# Changing a nanobody against LptE

The starting design is a 120-residue nanobody that sits against exposed strands and neighboring loops of LptE, an LPS-assembly lipoprotein from Gammaproteobacteria. All structures and binding effects here are model predictions, not experimental findings.

Target: MHRHFIHYSSILGITCLLAACGFQLRGTGMAGASIPDAWKNMHLETASPNGEFSRAVTAQLAANGVTWTDREQADFDLVLGPERFEQRSLSVNSEARVAEYELTMSSEFSIADPSRKEIVPPTTVTVVKQMENDPRNATSKESEVRMLQGEMRTELAQQIMRRISFYAASIGPDSSQPDSKPQNSQPATK

Starting binder: QVQLQESGGGLVQAGGSLRLSCAASGSTVSDYIMGWYRQAPGKEREFVAGIRWDGSTDYADSVKGRFTISRDNDTVYLQMNSLKPEDTAVYYCAAASFGVLLKEEYVDYWGQGTQVTVSS

A model of the two together, with the target as the first chain:
């Protein structure tokens, strides 16, 4: 059986390789969105340390190498504002009832050193989603809003993690990378 | 909305003490960083003391060791000891929803102020 029975056999082989390469590299942790080793011990400062948003943020940063400590042991403080959630009507149906909503979730964060000096200035993060509404089924709306709020919290936490990684790289590249070259065990930021 | 009402100001001799109180009412006051500012005549308003969500405190250098900020439910206190004529000012209670330090630009709500006068 001929592996290459016309010019298209080579093209098909290349196509298979490209598909395999595209799937292999996702989720390896080789992405540039990781916390520098110099910042890995952090203290969370927020009004609601046990709230859903605070837990989403702490889980996201922990998954990327952050250890949450008391203030005395922390290299930096993450100051985390409350989530703010707004629901706005986008359109109405032929019966003048709301047909679509815009959902907006936002918060603020900053990073402080042990002397309480702001290293990362107050930074706002925002997620916007649209939701179709059946005005005849209020229970379905409430359930969908709660599900979307969970997704929006996760997306906000991811934005915060990426912003922190970017700020750490931009303000002190040498200080954000340990001398012992831990980058081989933890990918470079960006 | 948070509403702030100061009390406890007055006239005192140098070396004396006063205790200011700030009664906070409205929605969830515990979501705020609470503190005190002061403004002497002809001067800019300046930070005095702050207490954060976890109870940790910050002080202006000019008042460290003499002033103590504390919090009890929805009331914030400023114990002022060893008062000096330079402490004469209007003292404002402040609440901020966010910030590393209680900076004036982060203050969401101000009290009306209480006068403290320290005679020499």
């Amino acid at each position: 059986m001929h592996r290459h029975f016309i010019h298209y056999s080579s093209i098909l082989g290349i196509t298979c390789l490209l598909a395999a390469c595209g799937f292999q590299l996702r989720g390896t942790g080789m992405a540039g969105a990781s916390i520098p080793d110099a910042w890995k011990n952090m203290h969370l400062e927020t009004a609601s340390p046990n709230g859903e948003f605070s837990r989403a943020v702490t889980a996201q940063l922990a998954a990327n190498g952050v250890t949450w400590t008391d203030r005395e042991q922390a290299d930096f403080d993450l100051v985390l504002g409350p989530e703010r959630f707004e629901q706005r009507s986008l359109s109405v149906n032929s019966e003048a009832r709301v047909a679509e909503y815009e959902l907006t979730m936002s918060s603020e964060f900053s990073i402080a050193d042990p002397s309480r000096k702001e290293i990362v200035p107050p930074t706002t993060v925002t997620v916007v989603k649209q939701m179709e509404n059946d005005p005849r089924n209020a229970t379905s709306k409430e359930s969908e809003v709660r599900m979307l709020q969970g997704e929006m919290r996760t997306e906000l936490a991811q934005q915060i993690m990426r912003r922190i990684s970017f700020y750490a790289a931009s303000i002190g590249p040498d200080s954000s990378q340990p001398d012992s070259k831990p980058q081989n065990s933890q990918p470079a930021t960006k | 909305q948070v509403q702030l009402q100061e009390s406890g100001g007055g006239l005192v001799q140098a070396g004396g003490s006063l205790r200011l109180s700030c009664a906070a009412s409205g929605s969830t006051v515990s979501d705020y960083i609470m503190g005190w500012y002061r403004q002497a005549p002809g001067k800019e308003r300046e930070f005095v003391a702050g207490i954060r969500w976890d109870g940790s405190t910050d002080y202006a250098d000019s008042v460290k060791g003499r002033f103590t900020i504390s919090r009890d439910n929805d009331t914030v206190y400023l114990q002022m000891n060893s008062l000096k004529p330079e402490d004469t000012a209007v003292y404002y209670c402040a609440a901020a929803s966010f910030g590393v330090l209680l900076k004036e630009e982060y203050v969401d709500y101000w009290g009306q102020g209480t006068q403290v006068t320290v005679s020499s």

Numbering is sequential along each chain, with no antibody scheme. In the binder's CDR2, W53 rests on target E45, T46, A47 and V79, while R52, D54 and D58 form salt bridges with target E45, R71 and R116, respectively. In CDR3, F98 lies across the target's strands, V100 and L101 touch target R116, and K103 and Y106 engage target E118.

Each trial changes the incumbent, the best design so far. Changed positions always belong to the binder.

## Trial 1: D31I+G99M+V100K

Problem: Should D31I+G99M+V100K be avoided?

Solution: Yes, predicted binding drops sharply, and no reliable pose emerges. D31 in CDR1 grazes target A47, G99 grazes V79, and V100 rests on A112, R116 and E118. The longer methionine and lysine may crowd CDR3, though neither is tested alone.

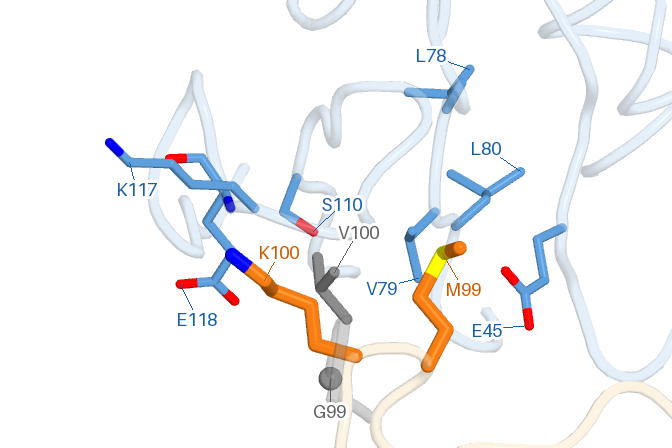
V100K and G99M overlaid on the earlier pose near target V79, S110 and E118, with old side chains gray, new ones orange and target residues blue. Each close-up shows one of several predicted models, with close polar atoms joined by dashes; only those that persist from model to model count as bonds in the text.

## Trial 2: D31Y+D54N

Problem: Is D31Y+D54N predicted to strengthen or weaken binding?

Solution: It is predicted to weaken it greatly, leaving the pose uncertain. Asparagine lacks the charge that pairs D54 with target R71, and tyrosine adds bulk beside target A47. Either could be responsible.

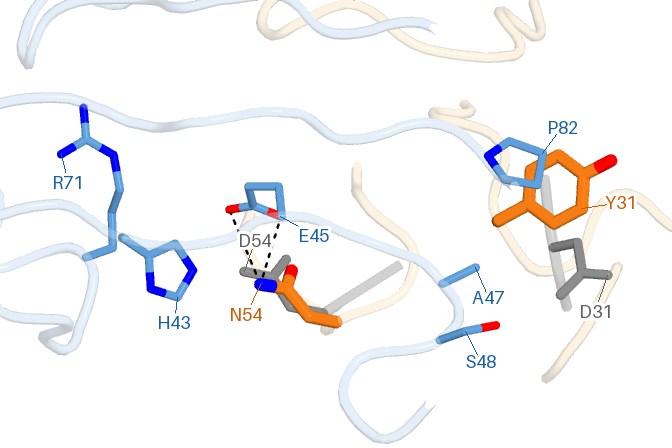
D54N and D31Y with target E45, A47 and R71.

## Trial 3: W53Y+D58E

Problem: Does W53Y+D58E make the binder stickier?

Solution: No, it is predicted to be less sticky, with no dependable pose. Tyrosine offers a smaller ring to W53's patch on the target, and glutamate lengthens the side chain paired with target R116. Even similar residues may fit differently.

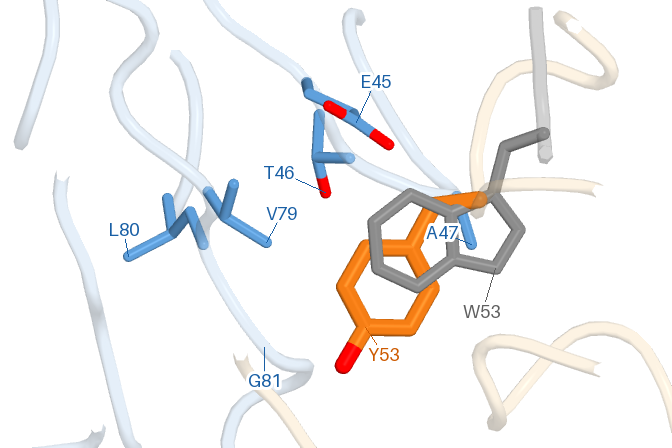
W53Y with target E45, T46, A47 and V79.

## Trial 4: S97D+G99N+Y106F

Problem: Should S97D+G99N+Y106F be avoided?

Solution: Yes, modelled binding falls steeply, and the pose is unresolved. S97 and G99 only brush target P82 and V79, while Y106 hydrogen-bonds to E118. Phenylalanine cannot make that bond, but the other changes may instead disturb the loop around F98.

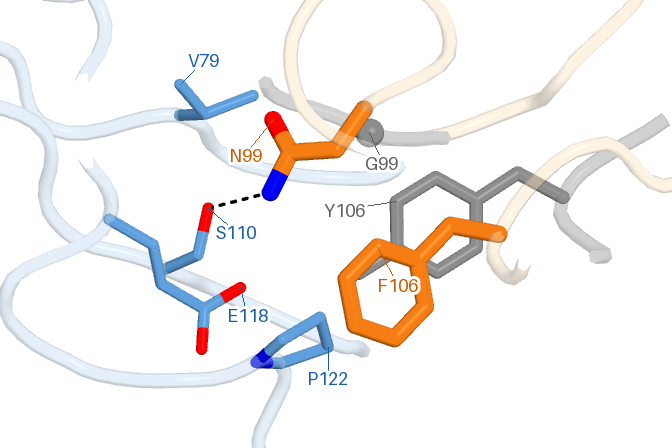
Y106F and G99N with target V79, E118 and P122.

## Trial 5: V100T

Problem: Is V100T predicted to strengthen or weaken binding?

Solution: Neither; predicted binding stays about the same, and the incumbent stays. Threonine gives up valine's packing on target A112, R116 and E118, merely grazing E118. Its similar branched shape may be enough here.

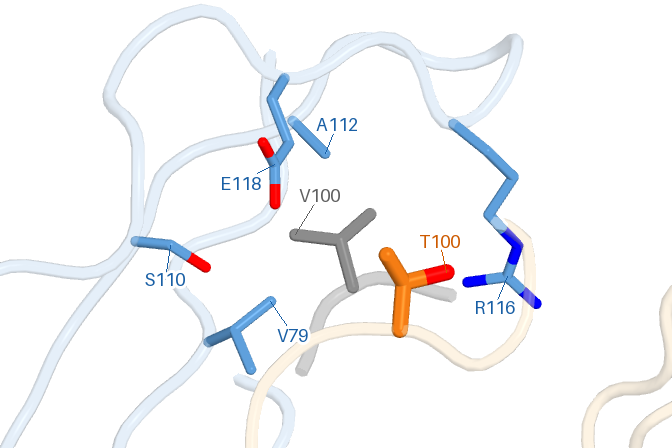
V100T with target A112, R116 and E118.

## Trial 6: W53V

Problem: Does W53V make the binder stickier?

Solution: No, it is predicted to be far less sticky, and cannot be placed with confidence. Valine probably covers too little of the surface that tryptophan spans, from target E45, T46 and A47 across to V79.

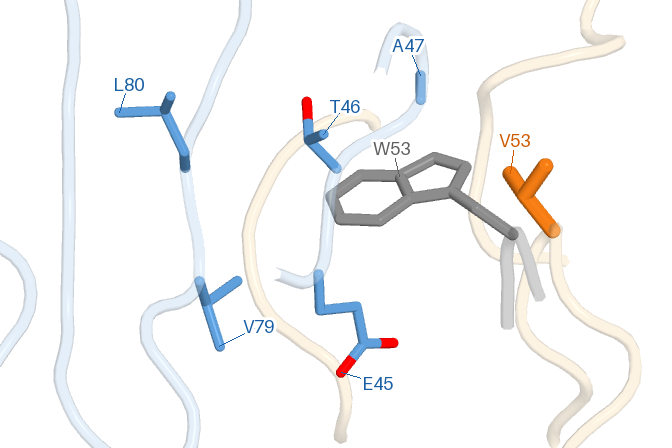
W53V overlaid on the earlier pose, with target E45, T46, A47 and V79.

## Trial 7: S97G+V100A

Problem: Should S97G+V100A be avoided?

Solution: Yes, computed binding drops heavily, with no reliable pose. Glycine may loosen CDR3 near target P82, while alanine shortens the side chain lying against A112, R116 and E118. Their effects cannot be separated.

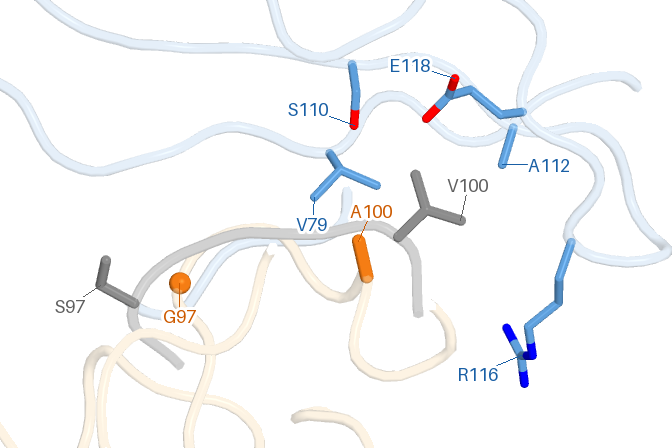
V100A and S97G with target A112, R116 and E118.

## Trial 8: S56R+F98L

Problem: Is S56R+F98L predicted to strengthen or weaken binding?

Solution: It is predicted to weaken it greatly, and the pose becomes uncertain. S56 hydrogen-bonds to target R116, which could repel an arginine. Leucine also removes the flat ring lying on target V79 to G81, E108 to S110, and P122.

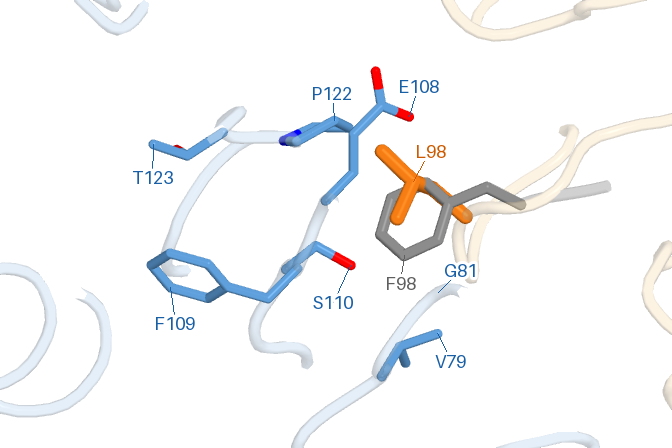
F98L with target V79, G81, E108 and P122.

## Trial 9: S30A+D54N+V100I

Problem: Does S30A+D54N+V100I make the binder stickier?

Solution: No, it is predicted to be less sticky. Position 30 still grazes target A47, and isoleucine gains packing on E45, D77 and V79 while leaving E118. N54 loses the salt bridge to target R71, a plausible cost given that both D54N variants fare worse.

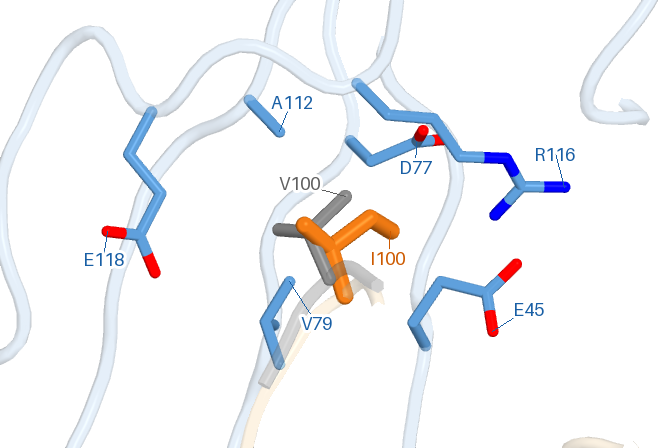
V100I with target E45, D77, V79 and A112, the old binder overlaid on the new pose.

## Trial 10: Y106S

Problem: Should Y106S be avoided?

Solution: No, it boosts predicted binding and becomes the incumbent. Serine gives up tyrosine's hydrogen bond to target E118 and its packing on P122, making no lasting contact itself. Binder D54 gains packing on target E45, but the contacts do not clearly explain the improvement.

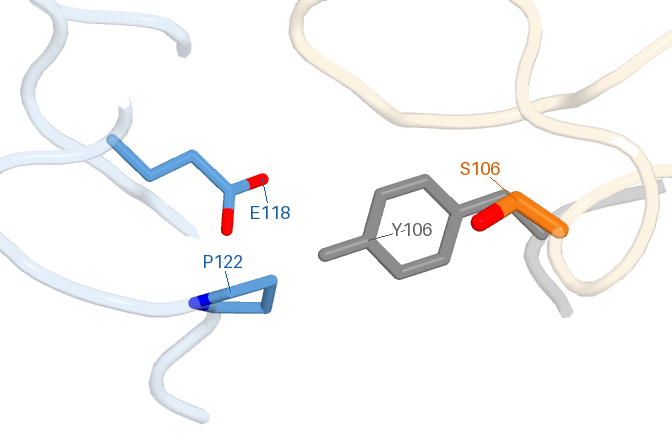
Y106S with target E118 and P122.

## Trial 11: D31L+F98T+V100D

Problem: Is D31L+F98T+V100D predicted to strengthen or weaken binding?

Solution: It is predicted to weaken it severely, with no dependable pose. Threonine removes F98's broad packing, aspartate puts negative charge near target E118, and leucine adds a hydrophobic group beside A47. Any of these may contribute.

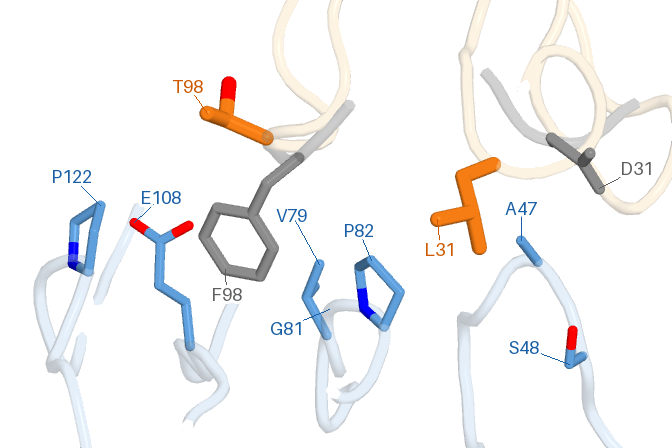
F98T and D31L overlaid on the earlier pose, with target A47, V79, G81 and P122.

## Trial 12: L101K+K103R

Problem: Does L101K+K103R make the binder stickier?

Solution: Yes, it is predicted to be stickier, and both changes carry forward. R103 keeps the salt bridge to target E118, perhaps with better geometry. However, K101 loses leucine's packing on target R116, and binder R52 loses its bridge to E45 while moving away from the like-charged R71. The source of the gain is unclear.

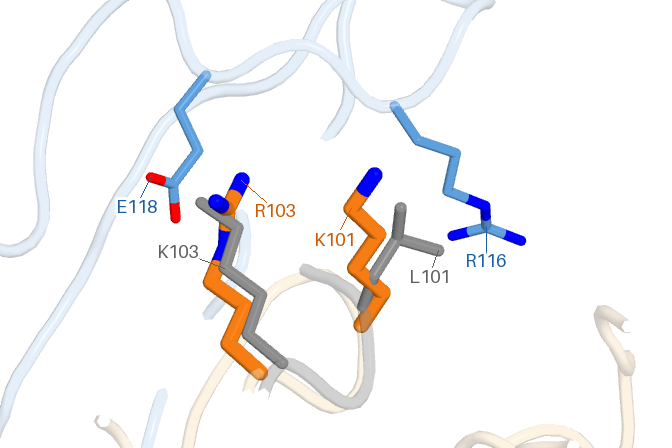
K103R and L101K with target R116 and E118.

## Trial 13: S30F+S56D+S97T

Problem: Should S30F+S56D+S97T be avoided?

Solution: Yes, predicted binding drops sharply. D56 turns a hydrogen bond with target R116 into a salt bridge, T97 keeps serine's bond to R84 and adds packing on P82, and F30 makes no lasting contact. Elsewhere, W53 loses its packing on target V79 and V100 on R116, which may outweigh the additions.

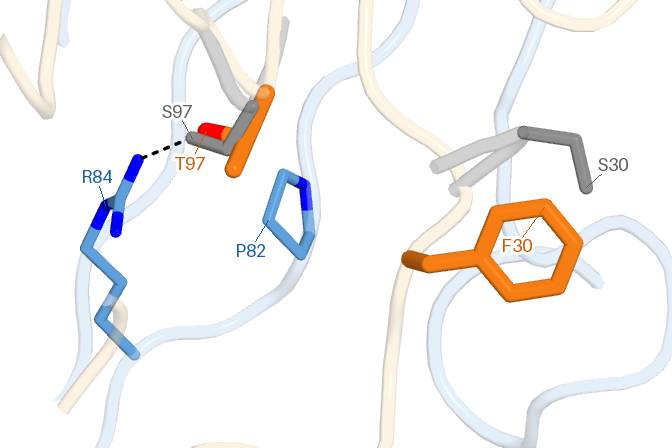
S97T and S30F with target P82 and R84, the old binder overlaid on the new pose.

## Trial 14: W53F

Problem: Is W53F predicted to strengthen or weaken binding?

Solution: It is predicted to weaken it. Phenylalanine still covers target E45, T46 and A47 but no longer reaches V79 or L80. Its milder loss compared with valine suggests that ring size matters here.

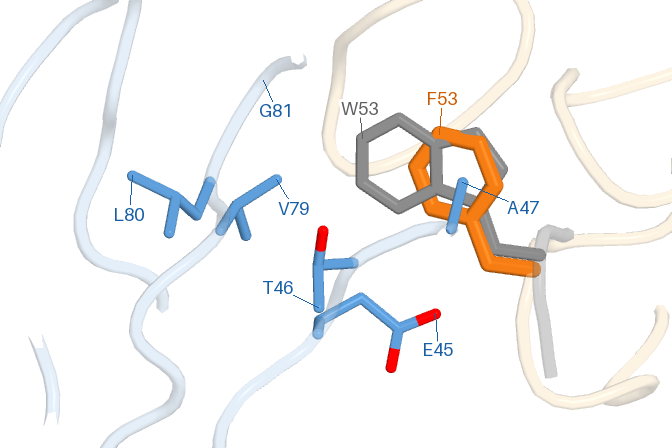
W53F with target E45, T46, A47, V79 and L80.

## Trial 15: F98L+G99W

Problem: Does F98L+G99W make the binder stickier?

Solution: No, it is predicted to be much less sticky, and the pose is unresolved. Leucine removes the ring from the target's strands, while tryptophan adds bulk where glycine only brushes target V79. A ring at the neighboring position apparently does not compensate.

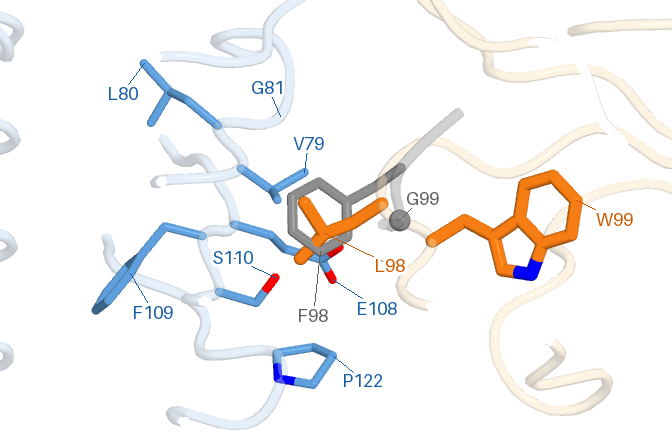
F98L and G99W with target V79, G81, E108 and P122.

## Trial 16: R52Y+S56Q+S106R

Problem: Should R52Y+S56Q+S106R be avoided?

Solution: No, it boosts predicted binding and becomes the incumbent. Y52 packs on target R116 without arginine's like charge, Q56 keeps the hydrogen bond to R116 and reaches R71, and R106 forms a new salt bridge with E108. Binder D54, K101 and the V100 backbone also gain contacts with R116, though F98 leaves target S110. Better charge matching is a likely reason, but no single change can take the credit.

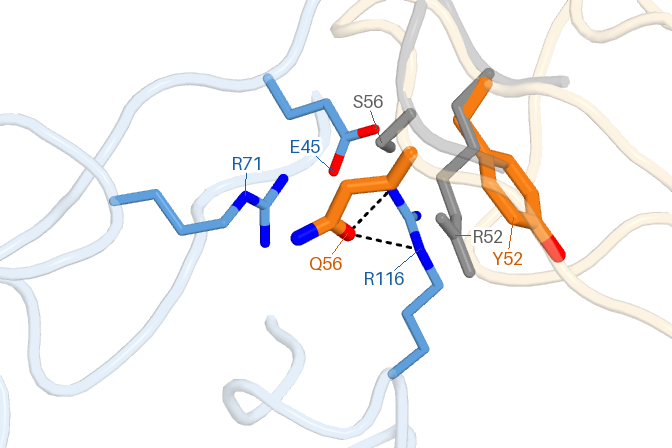
R52Y and S56Q with target E45, R71 and R116.

## Trial 17: S97D+K101Y+R103Y

Problem: Is S97D+K101Y+R103Y predicted to strengthen or weaken binding?

Solution: It is predicted to weaken it greatly. D97 turns a hydrogen bond with target R84 into a salt bridge, and Y101 keeps the packing on R116. But Y103 loses the bridge to target E118, and the bridges from D54 to R116 and R106 to E108 also disappear, probably costing more than is gained.

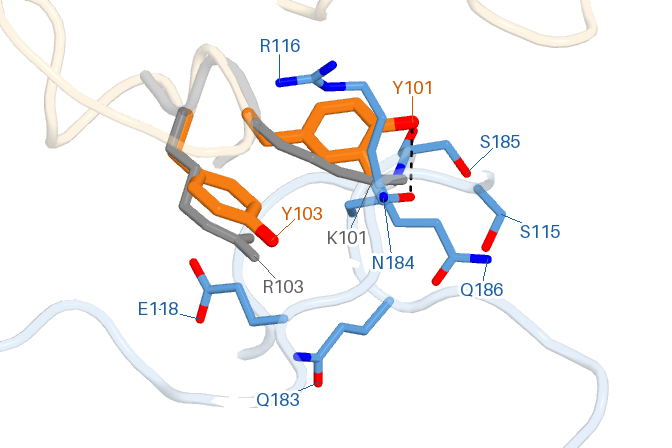
K101Y and R103Y with target R116 and E118, the old binder overlaid on the new pose.

## Trial 18: Y52D+W53H+F98M

Problem: Does Y52D+W53H+F98M make the binder stickier?

Solution: No, it is predicted to be far less sticky, with no reliable pose. Aspartate replaces the ring on target R116, histidine shrinks the ring on E45 to A47, and methionine removes the ring on the strands. Losing so much aromatic surface probably undermines the fit.

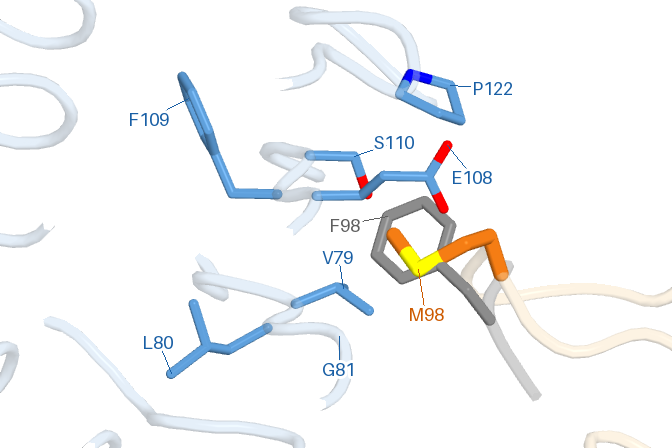
F98M with target V79, G81, E108 and P122.

## The final design

The best design comes from trial 16 and carries R52Y+S56Q+L101K+K103R+Y106R relative to the start. It is predicted to bind far better, with a confidently modelled interface.

Final binder: QVQLQESGGGLVQAGGSLRLSCAASGSTVSDYIMGWYRQAPGKEREFVAGIYWDGQTDYADSVKGRFTISRDNDTVYLQMNSLKPEDTAVYYCAAASFGVKLREERVDYWGQGTQVTVSS

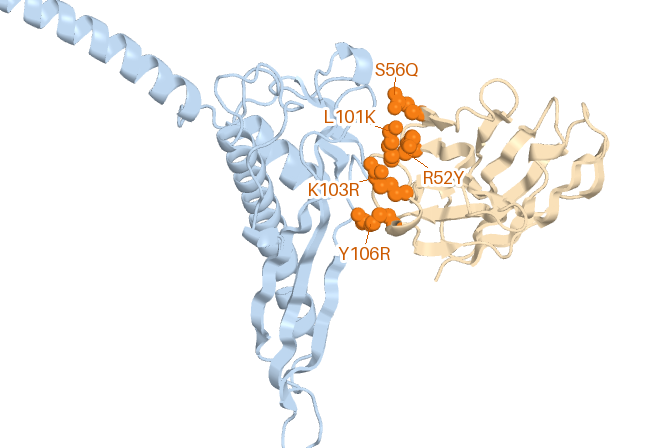
The final complex, with target pale blue, binder pale orange and side chains that differ from the start as orange spheres.

## What LptE wants from a binder

The predictions favor tryptophan at binder position 53, spanning target E45 to A47 and V79, and phenylalanine at 98, lying across the strands. Every variant replacing either fares worse, although F98 is never changed alone. Position 100 suits a small branched residue, valine or threonine.

Around this core, the predictions favor matched charges: D54 against target R71 and R116, R103 against E118, and R106 against E108. Neutral Y52 and Q56 suit the surroundings of target R116, although those choices are tested only together with R106.

They argue against shrinking the rings at 53 and 98 and, on evidence from combined changes only, against neutralizing D54, enlarging G99 or replacing D31 or S97. An extra salt bridge does not guarantee better predicted binding, especially when established contacts are lost.